# Minibinder variants against a VanZ-like domain-containing protein

The target is a bacterial VanZ-like domain-containing protein.

Target sequence: MNLPRNRFILLSALWFAGSIYSLLFKAAETAPPPFPHFDKVAHLALFFAQIWLLTKAFRTDNRPIPYRSLMVFALCFALFSECAQAWFTATRTGSLGDVLADLTGAALALFTARAACRPD

Starting binder sequence: SEFLRATIRMLKRPLRMAQEMLAEEEAKFANGEDPLDAAVDIMVISMVIAQLRSIIADLEAALAPQ

Modelled complex:
């Protein structure tokens, strides 16, 4: 149980659903990227926003940020999304770089959330 | 189709909620309240709004095929 019940958890759920849509359904329609490494930036941004919203959901209810659980969630979602993309798209193979970008985004969100909470 | 229209309608209320949340965070930033926290919230909530608008636009395009 233990998930916060506020507007941030709702946004995090919406972002999660939108990420699944973007990664699995919209990616098949993707034109050439506007710049090199756009896919890595997109992966980082998706995971940063996801984890940030979750941290805000906990912090808004004055609950401790469950860093370990959030990082485990990020890893599981990153691996799931790569496997799903490799399976459903003929033009994509699983990419360790994508997983690393995902985890980098998640770690940055956790670090930033920790920094925002420090009383000093 | 009825499903697509229902989905679009269902997304507009969370979109409005996100817009209200953005305005609240912008006010906090302008007042100097927790500026790092507010700045990141502004960025992330703006991303959520953009994603919701993009999904709504895709669904609307699917409703009017040529």
């Amino acid at each position: 149980m233990n998930l916060p019940r506020n507007r941030f958890i709702l946004l995090s759920a919406l972002w999660f659903a939108g990420s699944i849509y973007s990664l699995l359904f919209k990616a098949a329609e993707t034109a050439p990227p506007p710049f090199p490494h756009f896919d890595k930036v997109a992966h980082l941004a998706l995971f940063f926003a996801q984890i940030w919203l979750l941290t805000k959901a906990f912090r808004t209810d004055n609950r401790p940020i469950p860093y370990r659980s959030l990082m485990v969630f990020a890893l599981c979602f990153a691996l799931f999304s790569e496997c799903a993309q490799a399976w459903f798209t003929a033009t994509r193979t699983g990419s360790l770089g994508d997983v690393l970008a995902d985890l980098t985004g998640a770690a940055l969100a956790l670090f930033t959330a920790r920094a925002a909470c420090r009383p000093d | 189709s009825e499903f697509l229209r229902a989905t679009i309608r269902m997304l507009k209320r969370p979109l409005r909620m996100a817009q209200e949340m953005l305005a609240e965070e912008e006010a906090k930033f302008a007042n100097g309240e927790d500026p790092l926290d507010a700045a990141v919230d502004i960025m992330v909530i703006s991303m959520v709004i953009a994603q919701l608008r993009s999904i709504i636009a895709d669904l609307e395009a699917a409703l009017a095929p040529q």

All structures and binding changes here are computed predictions, not laboratory measurements.

## 1. Ala18 to Leu

With binder Ala18 changed to Leu, predicted binding is weaker than for the starting design, the first reference. In helix 1, Leu rests against target Leu11, which Ala only grazes, but binder Met17 loses that same partner. The larger side chain may displace its neighbour.

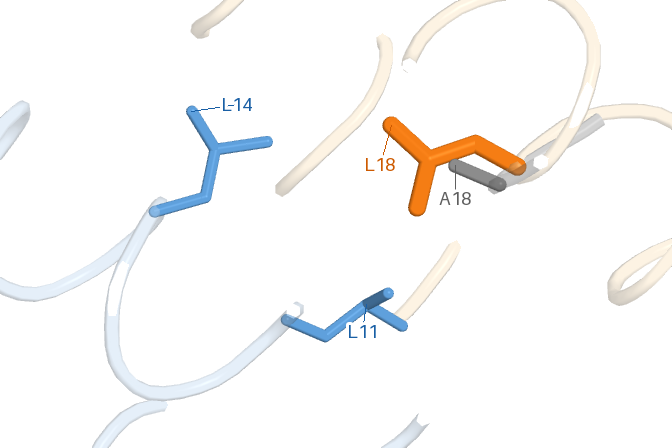
Ala18 to Leu, with the old side chain gray, the new one orange, and target Leu11 and Leu14 blue. Throughout, dashed lines are the polar contacts of just the one model drawn; the description keeps to bonds found in a majority of the models.

## 2. Ala18 to Val, Asp41 to Glu, Val44 to Phe

Modelled binding moves sharply downward with these mutations. The candidate cannot be placed reliably, so its contacts are unknown. In the reference, Val44 of helix 2 nestles among target Phe48, Ala49, Trp52 and Leu53. Phe may be too bulky there, though the other mutations could share the blame.

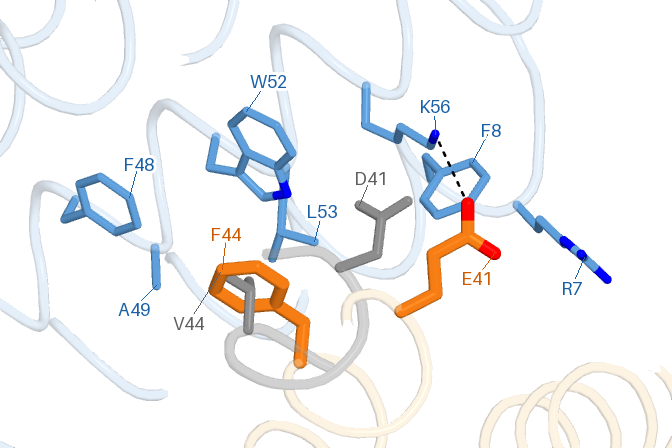
Val44 to Phe and Asp41 to Glu, with target Phe8, Phe48, Trp52, Leu53 and Lys56.

## 3. Pro14 to Asp, Pro65 to Ala

Predicted binding goes up, and this candidate becomes the reference. Binder position 14 touches target Leu14 before and after, while position 65 makes no lasting contact. Removing proline, which interrupts backbone hydrogen bonding, may steady a helix, but neither mutation is tested alone.

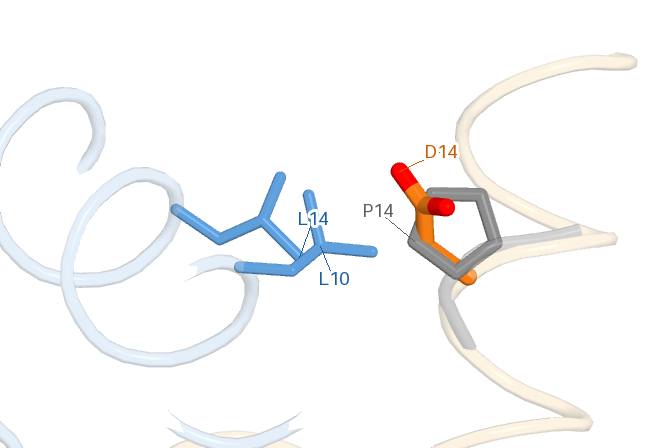
Pro14 to Asp beside target Leu10 and Leu14.

## 4. Gln51 to Val, Asp58 to Ile

These swaps are expected to leave a weaker binder. The shorter Val51 keeps target Trp15 but no longer reaches Gly18. Ile58 cannot make Asp's hydrogen bond to target Tyr21, and binder Ile55 also leaves that ring. This end of helix 2 may need both reach and a polar group.

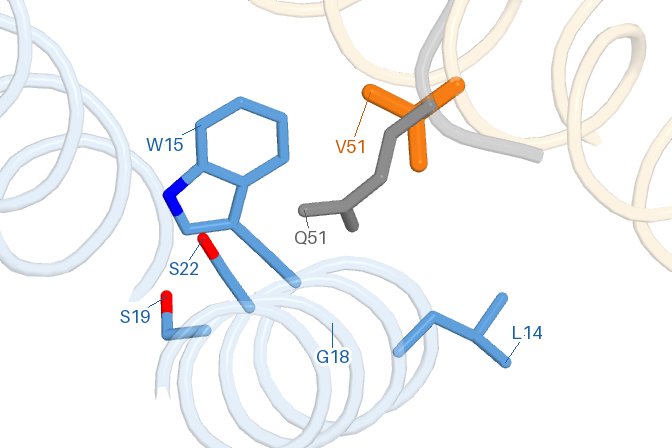
Gln51 to Val near target Trp15, Gly18 and Ser19.

## 5. Asp14 to Asn, Asp41 to Asn

This candidate is predicted to bind about as tightly as the reference, which stays. Asn14 still meets target Leu14, although binder Leu52 no longer does. Neutral Asn41 gives up the salt bridge to target Lys56 but keeps the hydrogen bond to Trp52, suggesting the charge is dispensable.

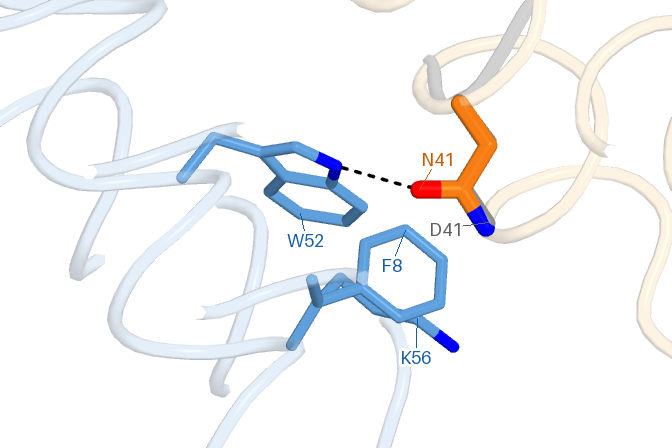
Asp41 to Asn with target Phe8, Trp52 and Lys56.

## 6. Met17 to Trp, Asp41 to Trp

Computed binding strength is far below the reference. Trp41 adds contact with target Leu53 but forfeits the hydrogen bond to Trp52 and the salt bridge to Lys56. In helix 1, Trp17 loses target Leu10, and binder Glu24 no longer pairs with target Arg7. Added bulk seems a poor substitute for these polar links.

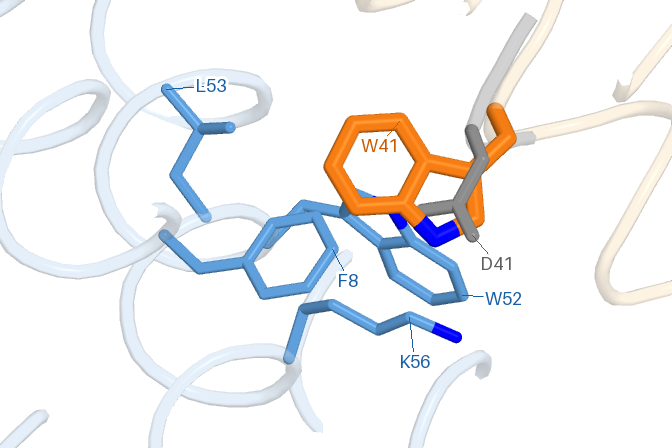
Asp41 to Trp among target Phe8, Trp52, Leu53 and Lys56.

## 7. Leu11 to Ala, Ile45 to Phe

Per the model, binding moves downward. Binder position 11 loses its faint contact with target Leu14. Phe45 presses on target Phe8, Leu11 and Leu53, where Ile only brushes the first two, but binder Asp41 parts from target Phe8. The ring may crowd this patch.

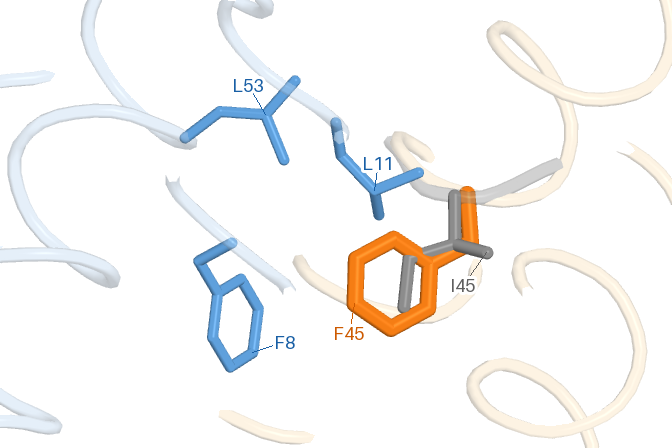
Ile45 to Phe with target Phe8, Leu11 and Leu53.

## 8. Met17 to Val, Leu36 to Pro

With this pair, predicted binding goes down. Val17 keeps target Arg7 and Leu10 but falls short of target Leu11. Pro36 loses Leu's contacts with target Ala115 and Ala116, and may disturb helix 2. New contacts from binder Asp37 and Ile45 apparently do not compensate.

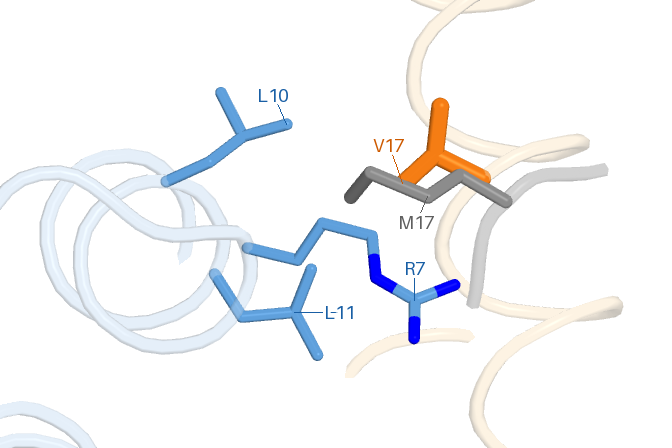
Met17 to Val beside target Arg7, Leu10 and Leu11.

## 9. Asp41 to Trp

Swapping in Trp41 alone is predicted to leave a much weaker binder. The ring reaches target Leu11 and Leu53 but sacrifices the polar bonds to target Trp52 and Lys56. Binder Lys28 also ends up near that lysine, a likely repulsion. This mutation could by itself account for the drop in candidate 6.

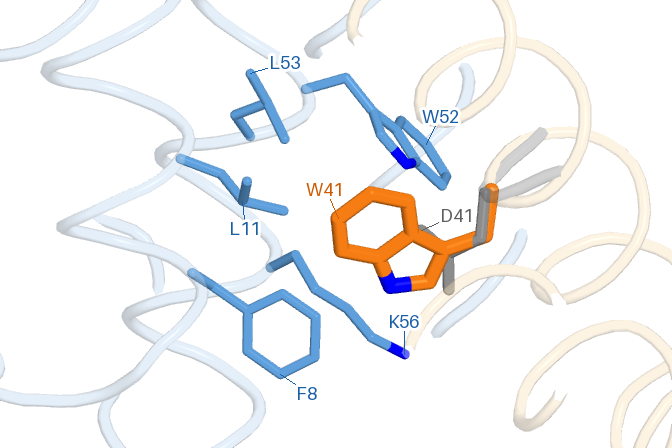
Asp41 to Trp with target Phe8, Leu11, Trp52, Leu53 and Lys56.

## 10. Phe3 to His

The His3 candidate is modelled as binding more tightly and becomes the reference. Neither side chain at this helix 1 position holds a contact with the target, so the contacts do not explain the gain.

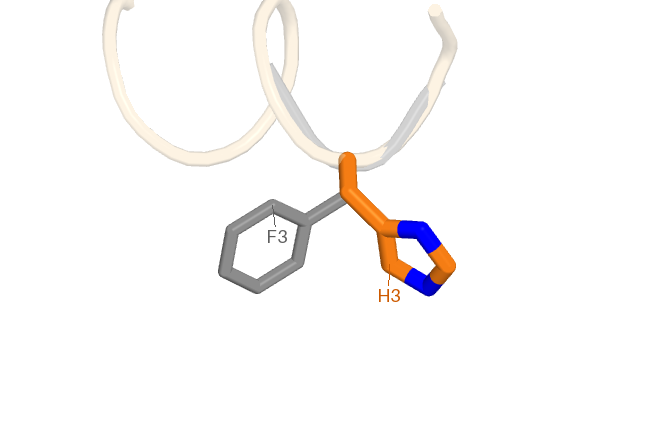
Phe3 to His, with no target residue near enough to draw.

## 11. Met47 to Val, Val48 to Tyr

Predicted binding strength is far lower than for the reference. Val47 keeps target Trp15 but loses Ala45, while Tyr48 spreads from target Trp15 onto target Leu11 and Leu14. Binder Met17, Met43 and Gln51 each lose a contact, so the tyrosine may wedge the surfaces apart, although its effect is not isolated.

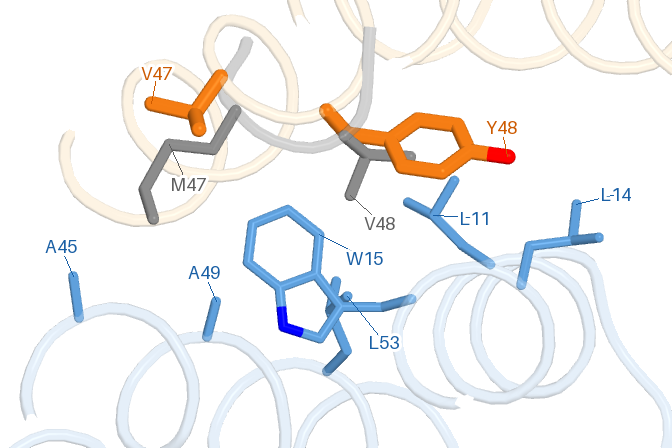
Val48 to Tyr and Met47 to Val near target Leu11, Leu14, Trp15 and Ala45.

## 12. Asp41 to Asn

Modelled binding moves neither up nor down, and the reference keeps Asp41. Asn, nearly the same shape, retains target Phe8 and Lys56 as neighbours, and both hydrogen-bonds to and leans on target Trp52. Losing the salt bridge again seems to cost little.

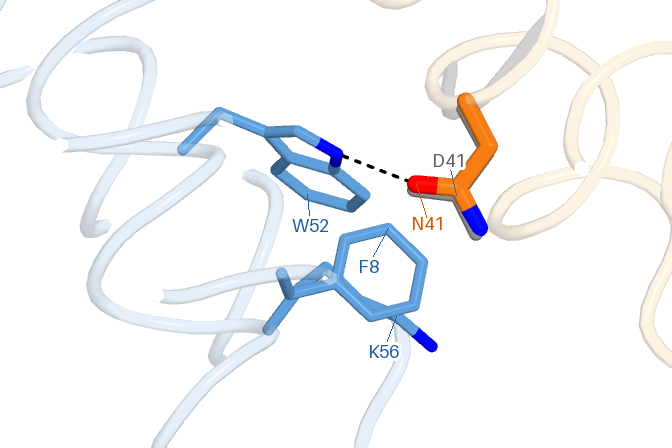
Asp41 to Asn beside target Phe8, Trp52 and Lys56.

## 13. Asp41 to Gln, Asp58 to Glu

Computed binding goes down. Gln41 keeps the hydrogen bond to target Trp52 but not the salt bridge to target Lys56, which now lies near binder Lys28. Glu58 preserves the bonds to target Tyr21 and Lys26, yet binder Ile55 slips off the tyrosine. Since neutral Asn41 is tolerated, extra length at either position is a plausible cause.

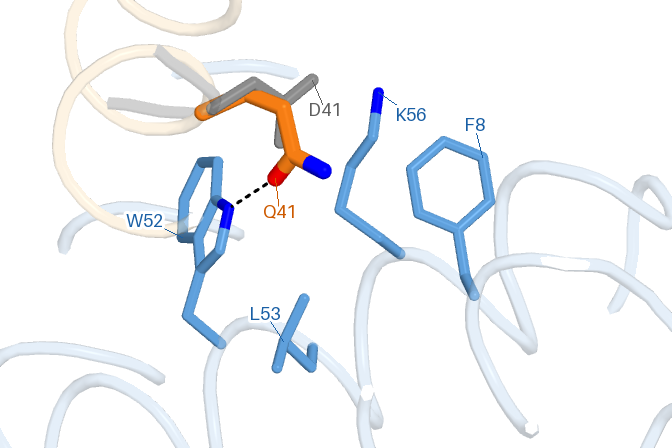
Asp41 to Gln with target Phe8, Trp52, Leu53 and Lys56.

## 14. Glu2 to His, Glu25 to Asp, Leu36 to Phe

Together these mutations are expected to give a stronger binder, which becomes the reference. Like Leu, Phe36 lies on target Thr112, Ala115 and Ala116. Nearby, binder Asp37 gains target Trp52 and binder Val40 gains target Thr112, although Ile55 loses target Tyr21. His2 and Asp25 have no stable target partner, so the ring may be seating helix 2 better, but its share is untested.

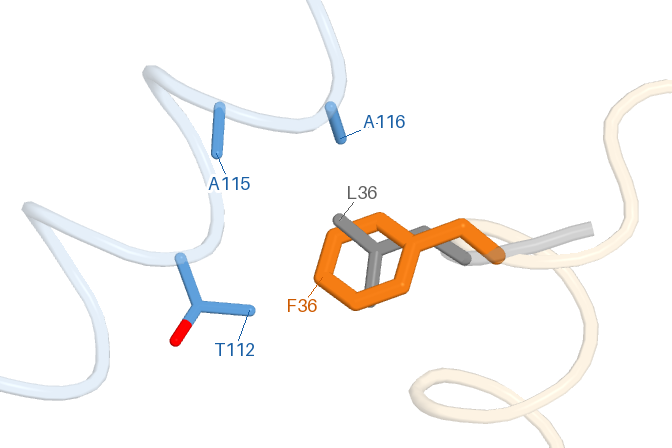
Leu36 to Phe against target Thr112, Ala115 and Ala116.

## 15. Leu11 to Ile, Met21 to Val, Met43 to Lys

This candidate is predicted to bind about as tightly as the reference and is not kept. Val21 covers target Arg7, Phe8 and Leu11 as Met does. Binder Ile11 has no lasting contact, Lys43 leaves target Phe48, and Asp41 loses its salt bridge. The return of binder Ile55 to target Tyr21 may offset these losses.

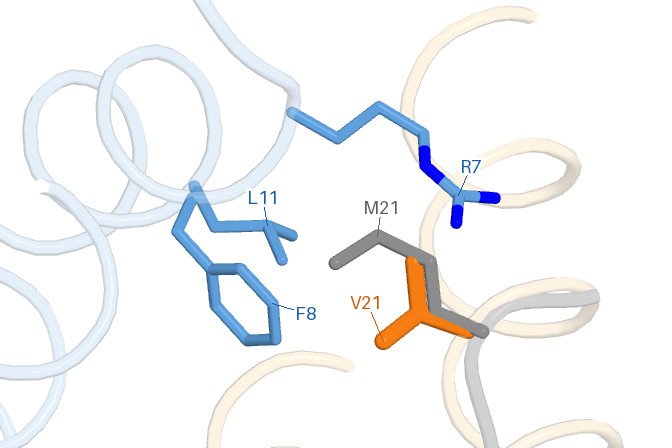
Met21 to Val near target Arg7, Phe8 and Leu11.

## 16. Asp14 to Leu, Met47 to Tyr

Modelled binding strength seems level with the reference, which stands. Binder Leu14 meets target Leu14 as Asp does, and Tyr47 adds target Ala49 to Trp15 and Ala45. Binder Ala18 gains target Leu11, while Asp41 loses its salt bridge, Gln51 its contact with target Gly18, and Asp58 its hydrogen bond. Gains and losses may cancel.

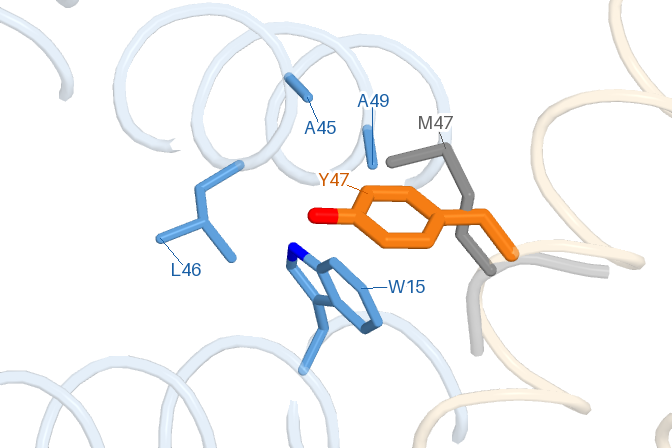
Met47 to Tyr with target Trp15, Ala45, Leu46 and Ala49.

## 17. Leu11 to Phe, Glu24 to Arg

Per the model, binding does not shift, and the reference is unchanged. Binder Phe11 sits more fully on target Leu14. Arg24 replaces a salt bridge to target Arg7 with a like charge, but binder Glu20 takes over the pairing, which may cushion the reversal.

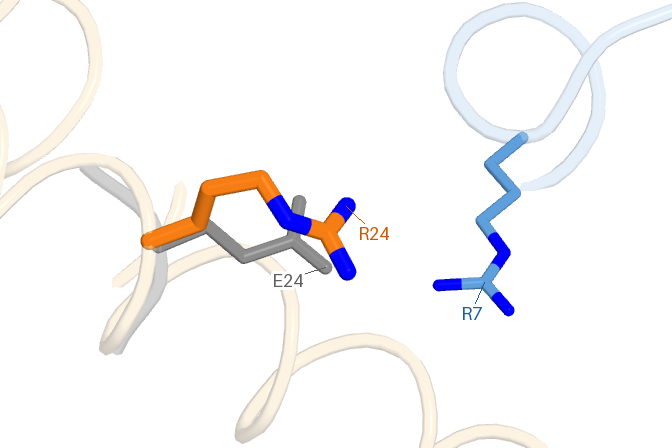
Glu24 to Arg beside target Arg7.

## The best design and what the target favors

Candidate 14 is the best overall, with a confidently modelled interface and predicted binding far above the start. It carries Glu2 to His, Phe3 to His, Pro14 to Asp, Glu25 to Asp, Leu36 to Phe and Pro65 to Ala.

Final binder sequence: SHHLRATIRMLKRDLRMAQEMLAEDEAKFANGEDPFDAAVDIMVISMVIAQLRSIIADLEAALAAQ

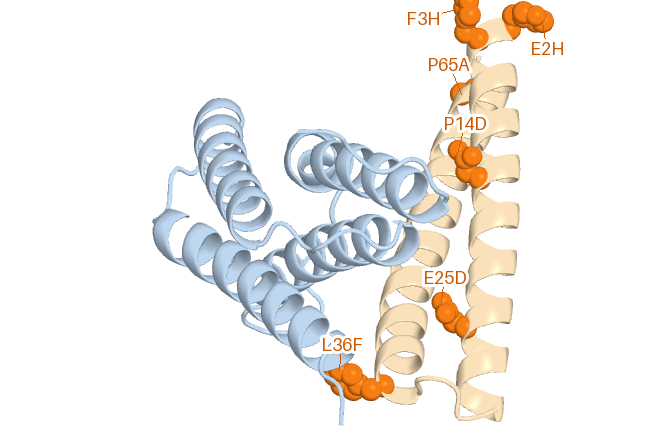
The final complex, with the target pale blue, the binder pale orange and side chains that differ from the start as orange spheres.

The predictions favor a largely hydrophobic face on binder helix 2. Phe36 covers the target patch around Ala115, compact Val40 and Val44 meet target Phe48 and Trp52, and Met47 and Val48 meet target Trp15. Position 41 does best with a short polar side chain, Asp or Asn, that hydrogen-bonds to target Trp52. Polar residues flank this core: Asp37 pairs with target Lys56 and Arg59, Gln51 reaches target Gly18, and Asp58 engages target Tyr21 and Lys26.

On helix 1, the favored designs keep Met17 and a hydrophobic residue at 21 against target Arg7 and Leu11, with an acidic partner near that arginine. Position 14 appears to accept Asp, Asn or Leu in place of proline.

The clearest thing to avoid is Trp at binder position 41, followed by Leu at 18. Combined mutations also argue, less directly, against aromatics at 44, 45 and 48, proline at 36, shorter side chains at 17, 47 and 51, and a nonpolar residue at 58.